Shaping a nanobody against a HicA family toxin

The target, an addiction module toxin of the HicA family, presents a site where beta strands lie beside a helix. Hydrophobic side chains are mixed there with charged groups and exposed backbone, so a binder has to cover greasy surface without burying polar atoms that have no partner.

Target sequence: MTRQQEILKKLRKAARSAGYTFEFSRSGGNHDIYDLDGVMIVVPRHRDINELTAVSIYKAAETKLGEKWWK

Starting nanobody: QVQLQESGGGLVQAGGSLRLSCAASGGTDSILAMGWFRQAPGKEREFVAASVLFDGSTYYADSVRGRFTISRDNAKNTVYLEMNSLKPEDTAVYYCAAANAMPRDKFKESFILFWGQGTQVTVSS

Residues are numbered sequentially along each chain, not by an antibody scheme. All structures here are computed, and the effect of each mutation is inferred from how a model rates the interface, not from measurement. Each round mutates the best design so far, and its mutations are carried forward only if the variant ranks higher.

Round 1. The CDR3 mutation N100W ranks lower than the starting design. The binder's N100 hydrogen bonds to the backbone of target S56 and rests against A60, both in the helix. With tryptophan, the model cannot place the nanobody reliably. A broad, rigid ring may be hard to fit against this helix face.

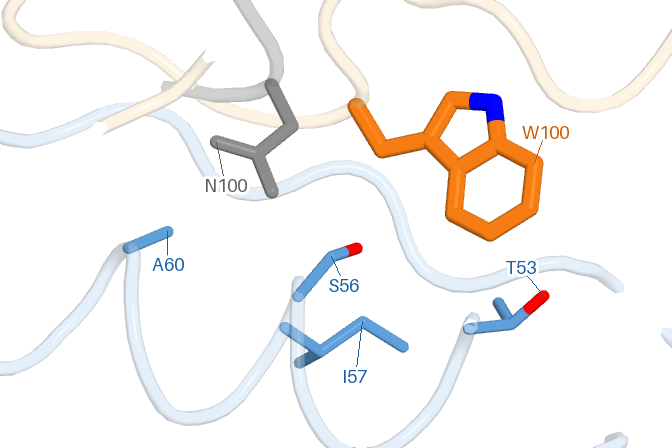
Binder N100W near target T53, S56, I57 and A60, with the old side chain gray, the new one orange and target residues blue. Throughout, dashed lines are the polar contacts of just the one model drawn; a bond that most other predictions lack is treated as absent in the text.

Round 2. D29R in CDR1 and N100S in CDR3 together make binding less likely, by the model. The binder's D29 had a backbone hydrogen bond to target H31, and the variant has no dependable placement. Reversing the charge at 29 or shortening the reach toward the helix at 100 could be responsible.

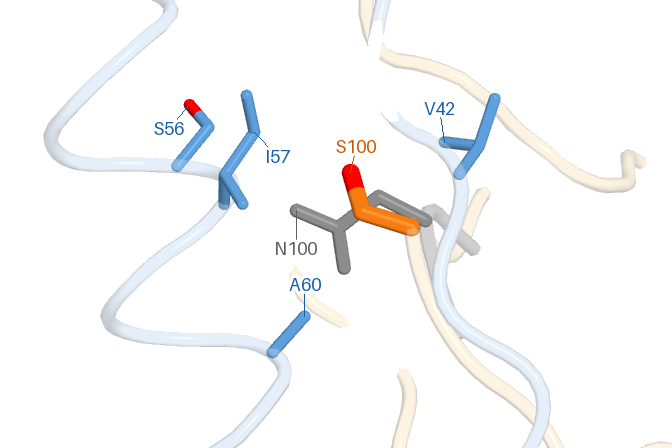
Binder N100S near target V42, S56, I57 and A60.

Round 3. With S30V in CDR1 and D105N in CDR3, the ranking hardly moves, and neither is kept. Serine only grazed target V42 and S56, whereas valine settles against P44 and T53. Binder position 105 makes no lasting contact in either form. Nearby, the binder's L32 and F54 lose some contacts while D29 and F54 gain others, so the changes may cancel.

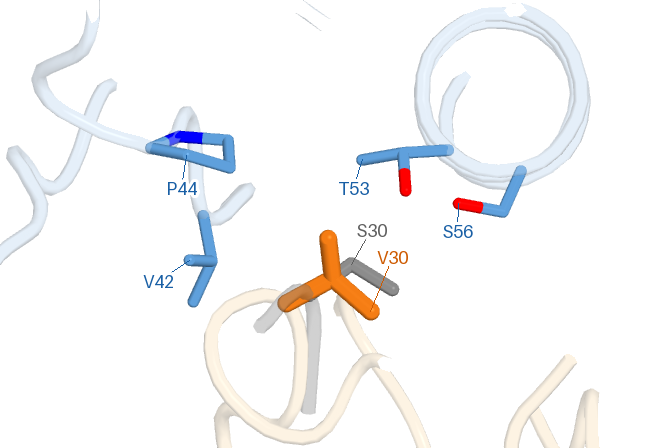
Binder S30V near target V42, P44, T53 and S56.

Round 4. Pairing N100W with A101Y in CDR3 ranks worse. Both original residues lie against target A60, and with aromatic rings in their place the model finds no convincing complex. Crowding at the helix is plausible, but N100W ranks lower by itself, so this says little about the tyrosine.

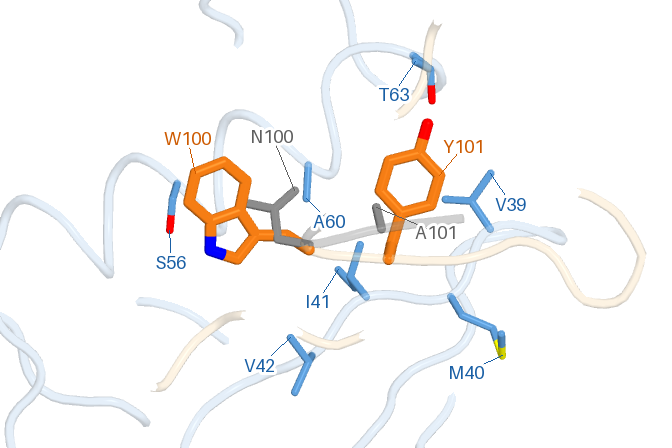
Binder N100W and A101Y, laid onto the earlier design's pose, near target V39 to V42, S56, A60 and T63.

Round 5. M34R in CDR1, with N100A and R104K in CDR3, decreases predicted affinity. The binder's R104 had formed a salt bridge with target D35 and a backbone hydrogen bond with G38, while its M34 had no regular target contact. Lysine keeps the charge but changes its geometry, and alanine removes the amide that reached target S56. The variant's placement is too uncertain to single out a cause.

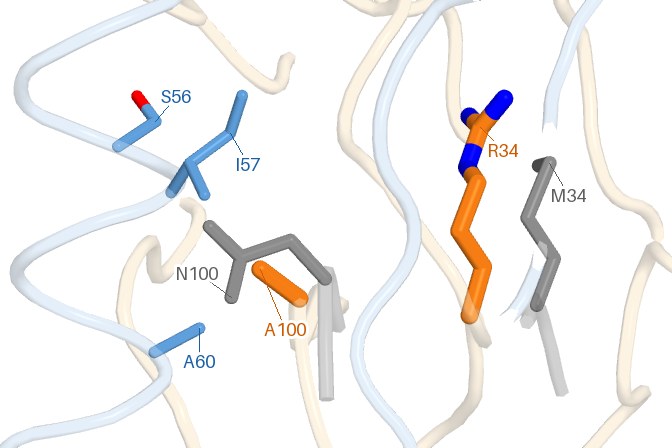
Binder N100A and M34R, with target S56, I57 and A60 drawn.

Round 6. S30V on its own leaves the ranking essentially unchanged and is set aside. The valine again meets target P44, and the binder's N100 gains a backbone hydrogen bond with target V42. However, binder D29 loses its bond to target H31, and binder L32 leaves target I33. Added hydrophobic contact need not bring a net gain when its neighbors shift.

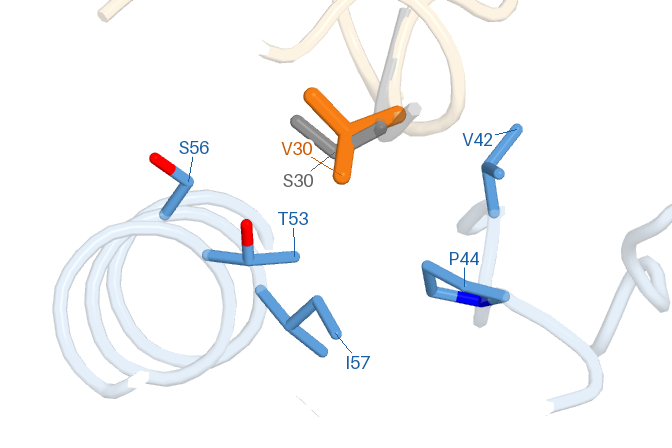
Binder S30V near target V42, P44, T53, S56 and I57.

Round 7. The CDR1 mutation D29T ranks higher and gives a new best design. Threonine gives up the backbone bond to target H31 and only brushes H31, V42 and P44. The gains appear in CDR3, where N100 adds hydrogen bonds to target S56 and the V42 backbone, and A101 reaches target I41. Removing a charge beside a largely nonpolar patch may let the loops seat better.

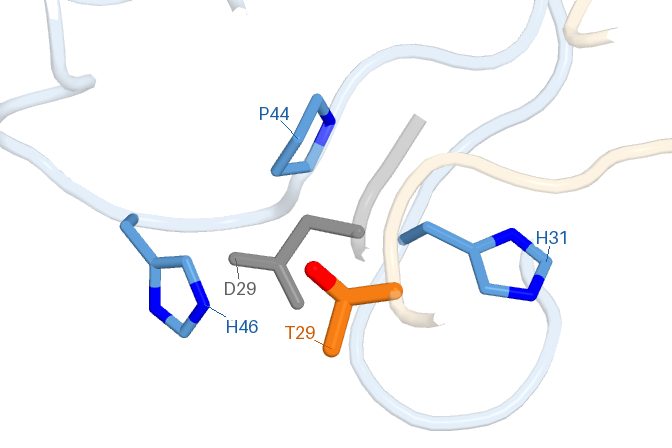
Binder D29T near target H31, P44 and H46.

Round 8. The CDR3 mutations P103G, F111S and L113S rank far lower than the D29T design. The binder's F111 covered target V39 and T63, while P103 and L113 made only glancing contacts. No trustworthy complex emerges. Serine cannot replace an aromatic ring's surface, and glycine loosens a loop that proline restrains, so either could contribute.

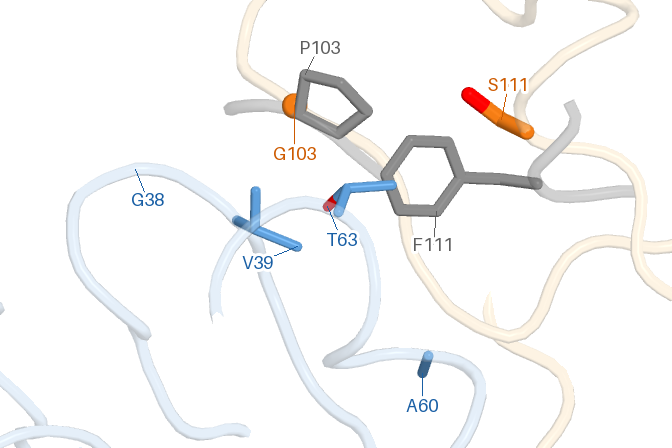
Binder F111S and P103G near target G38, V39, A60 and T63.

Round 9. Predicted affinity decreases sharply with L32M, V52Q and P103L, one in each CDR. The binder's L32 sat on the hydrophobic strand residues I33, M40 and V42 of the target, whereas V52 and P103 were peripheral. The model no longer settles on a placement. Branched leucine may suit that patch better than flexible methionine, though the other mutations cloud the comparison.

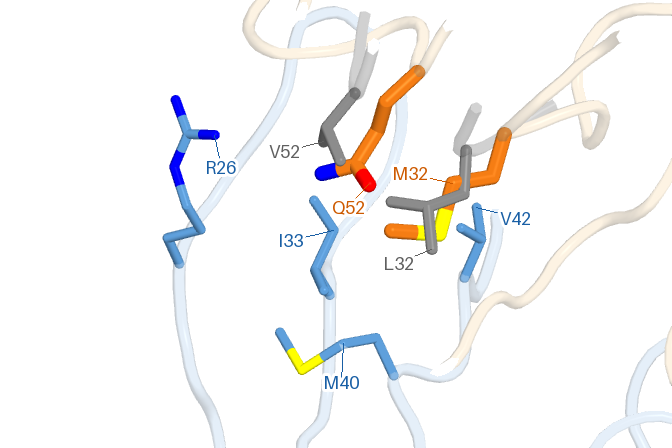
Binder L32M and V52Q near target R26, I33, M40 and V42.

Round 10. M102L, alone in CDR3, is much less likely to bind, by the model. The binder's M102 pairs its backbone with that of target M40 and lies against the same residue. Leucine is also hydrophobic, yet the predicted complex becomes unreliable. Its branched, shorter side chain may not fit where methionine does, which could disturb the backbone pairing too.

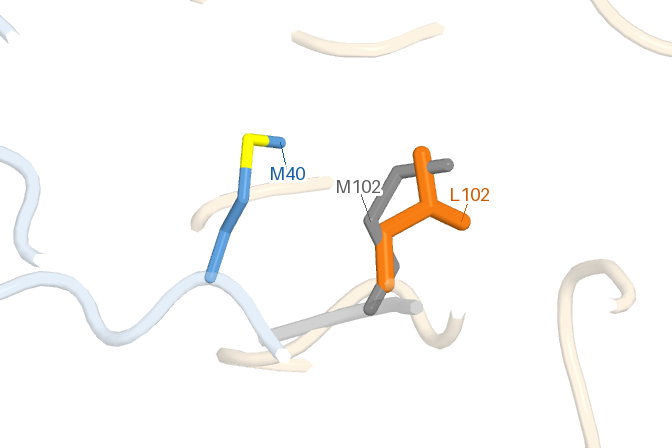
Binder M102L beside target M40.

Round 11. N100W, now in the D29T background, ranks far worse. Here the binder's N100 hydrogen bonds to target S56 and to the V42 backbone, and tryptophan again leaves the placement unresolved. The same result in a second background supports the idea that the ring is a poor fit.

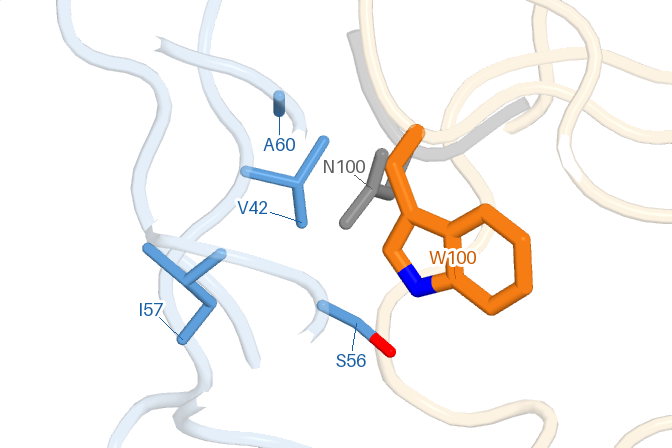
Binder N100W near target V42, S56, I57 and A60.

Round 12. Combining S30V in CDR1 with I112V in CDR3 increases predicted affinity, and both are carried forward. V30 nestles against target V42 and P44, while binder position 112 remains without steady contact. The binder's T28 now meets target L52 and makes a backbone hydrogen bond to T53, and its T29 touches target S56, although the CDR3 gains of round 7 disappear. S30V was neutral earlier, so the benefit may depend on T29, V112 or both.

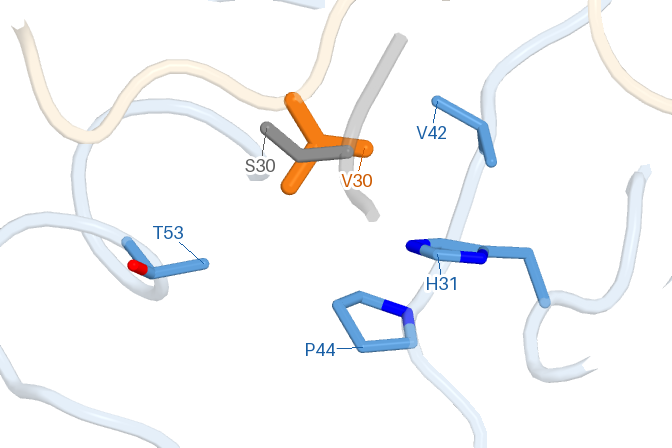
Binder S30V near target H31, V42, P44 and T53.

Round 13. D55S in CDR2, with P103K and F111Y in CDR3, falls far lower in the ranking. Serine cannot keep the salt bridge from binder D55 to target R26, tyrosine adds a hydroxyl to the ring that covered target V39 and T63, and lysine removes the proline's restraint. With no credible complex to inspect, each remains a possible cause.

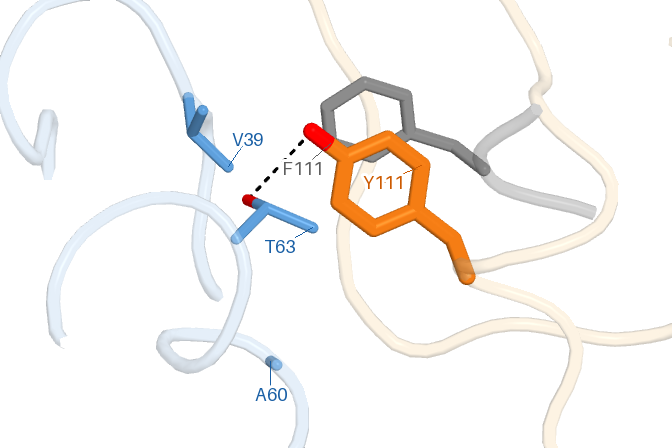
Binder F111Y near target V39, A60 and T63.

Round 14. F54W in CDR2, with N100R and L113D in CDR3, ranks far higher and becomes the best design so far. W54 covers target G28, H31 and V42 as phenylalanine did, with a larger ring. R100 loses the hydrogen bond to target S56 but lies along K59 and A60, and binder V30 gains a backbone bond to S56. D113 has no stable target contact. Arginine's flexible chain may follow the helix where tryptophan could not, but its charge sits close to the positive K59. The contacts do not fully explain so large a gain, and no single mutation can be credited.

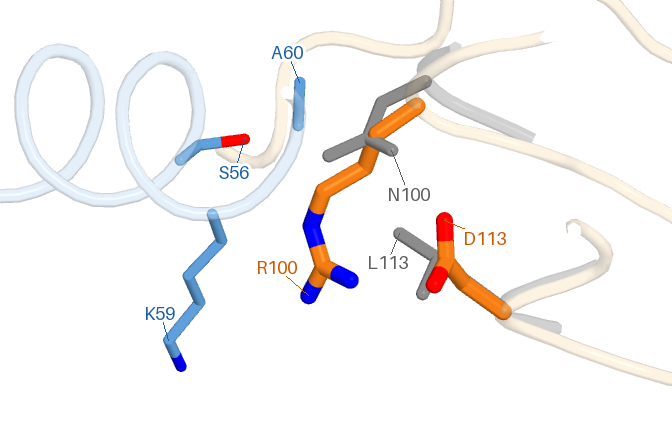
Binder N100R and L113D near target S56, K59 and A60.

Round 15. The model makes binding less likely with V30D and I31L in CDR1 and V52I in CDR2. D30 hydrogen bonds to target S56 but abandons V42 and P44, and binder T28 loses its bond to target T53. Binder positions 31 and 52 stay marginal. A polar contact may be poor compensation for uncovering the hydrophobic patch.

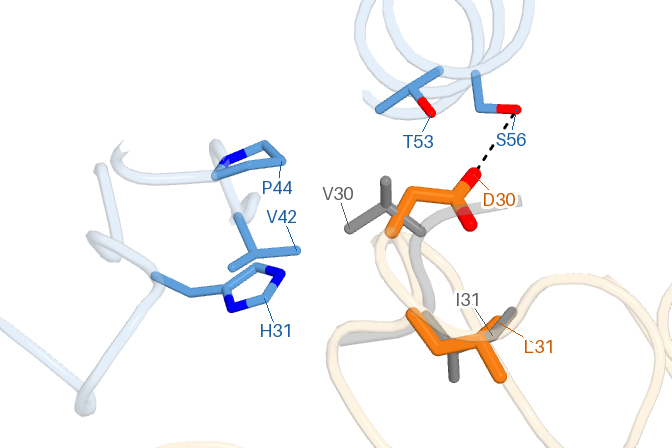
Binder V30D and I31L near target H31, V42, P44, T53 and S56.

Round 16. A101H in CDR3 ranks much worse. Alanine touched target A60, while histidine also reaches V39 and T63 and hydrogen bonds to the A60 backbone. Meanwhile the binder's F111 loses contact with target T63. The larger side chain seems to compete with F111 for space, and burying a polar ring may add to the cost.

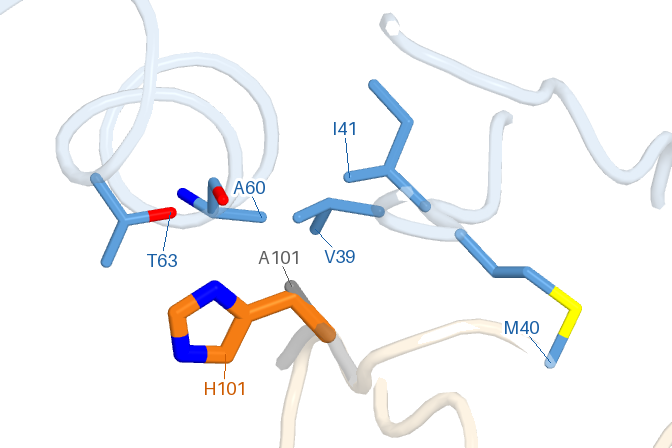
Binder A101H near target V39, M40, I41, A60 and T63.

Round 17. Together, V30I in CDR1 and R104Q in CDR3 lower predicted affinity. I30 keeps valine's contacts and extends to target T53 and I57, but binder T28 loses its bond to T53. Q104 retains the backbone bond with target G38 and leans on G38 and M40, yet cannot form the salt bridge with D35. That lost charge pair is a likely cause, though the larger I30 may share the blame.

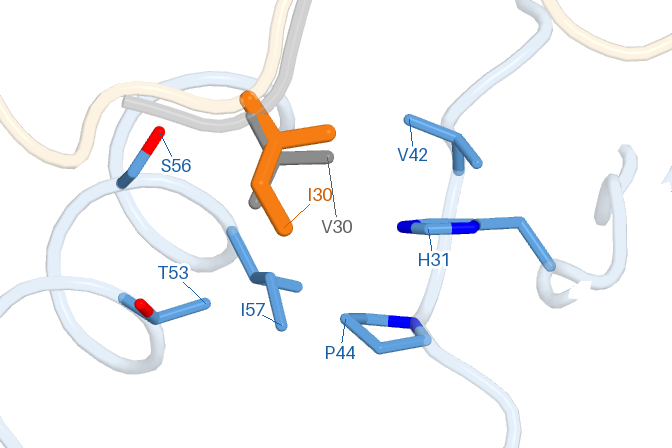
Binder V30I near target H31, V42, P44, T53, S56 and I57.

Round 18. L32Y in CDR1 plus D55L in CDR2 ranks far lower. The binder's L32 lay on target I33, M40 and V42, and its D55 paired with target R26 and touched I33. The variant cannot be positioned with any certainty. Tyrosine may overfill the strand patch, while leucine leaves R26 without its charged partner.

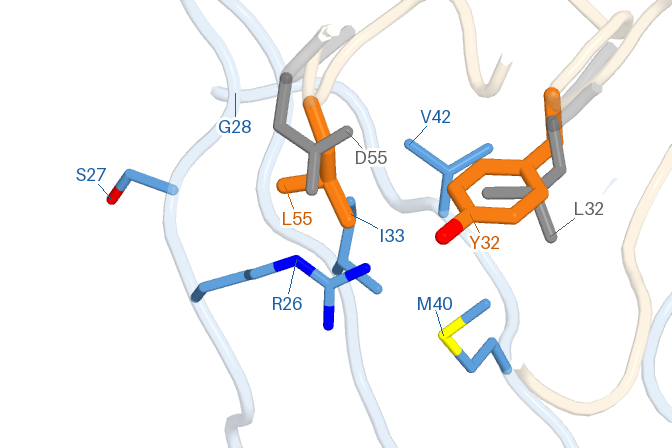
Binder D55L and L32Y, laid onto the earlier design's pose, near target R26, G28, I33, M40 and V42.

Round 19. With T29H in CDR1 and W54L and D55L in CDR2, predicted affinity decreases greatly. H29 makes hydrogen bonds to target H31 and T53, but the binder's T28 and V30 lose their backbone bonds to the helix. L54 no longer covers target G28, and L55 touches R26 and I33 without the salt bridge. The new bonds apparently do not offset these losses.

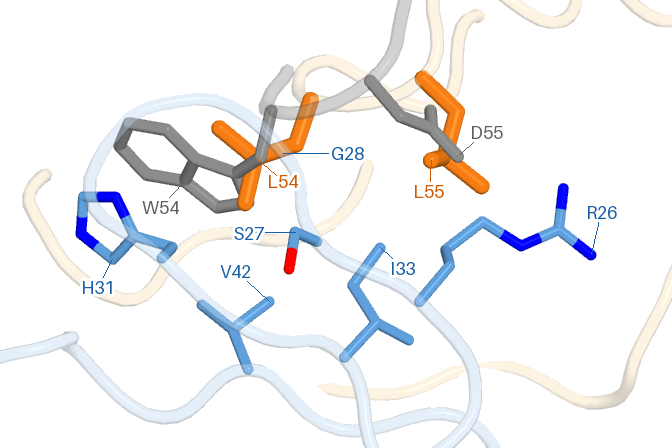
Binder W54L and D55L near target R26, S27, G28, H31, I33 and V42.

The best design overall comes from round 14. It carries D29T, S30V, F54W, N100R, I112V and L113D, ranks far higher than the start, and has a confidently predicted interface.

Final nanobody: QVQLQESGGGLVQAGGSLRLSCAASGGTTVILAMGWFRQAPGKEREFVAASVLWDGSTYYADSVRGRFTISRDNAKNTVYLEMNSLKPEDTAVYYCAAARAMPRDKFKESFVDFWGQGTQVTVSS

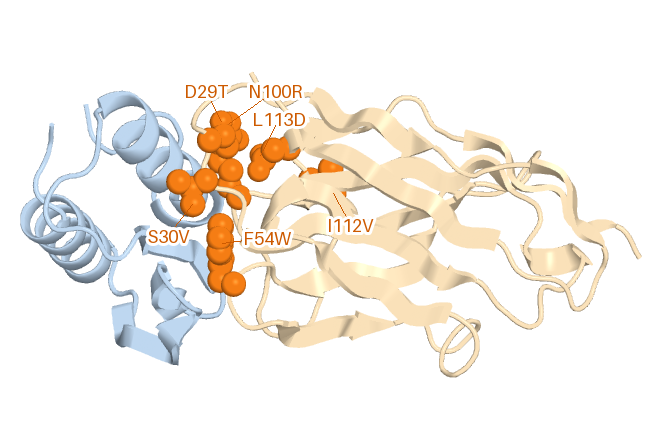
The final complex, with the target pale blue, the binder pale orange and side chains that differ from the start as orange spheres.

The predictions favor a binder that covers the target's strands with well-fitted hydrophobic groups: V30 on V42 and P44, L32 on I33, M40 and V42, and a large aromatic at 54 over G28, H31 and V42. Binder M102 lies against target M40 and pairs with its backbone, and even leucine substitutes poorly. At the edges, the favored designs keep binder D55 opposite target R26 and binder R104 opposite target D35, although these salt bridges were only altered alongside other mutations.

Along the target's helix, the model prefers a small A101 at A60, leaving room for F111 on V39 and T63, with the backbones of binder T28 and V30 bonding to target T53 and S56. Binder position 29 does better as threonine than aspartate, and position 100 accommodates asparagine or arginine. The predictions argue against tryptophan at 100, histidine at 101 and, more tentatively, a charge at 30 or the loss of either salt bridge. Extra contacts are no guarantee of a higher rank when they displace existing ones.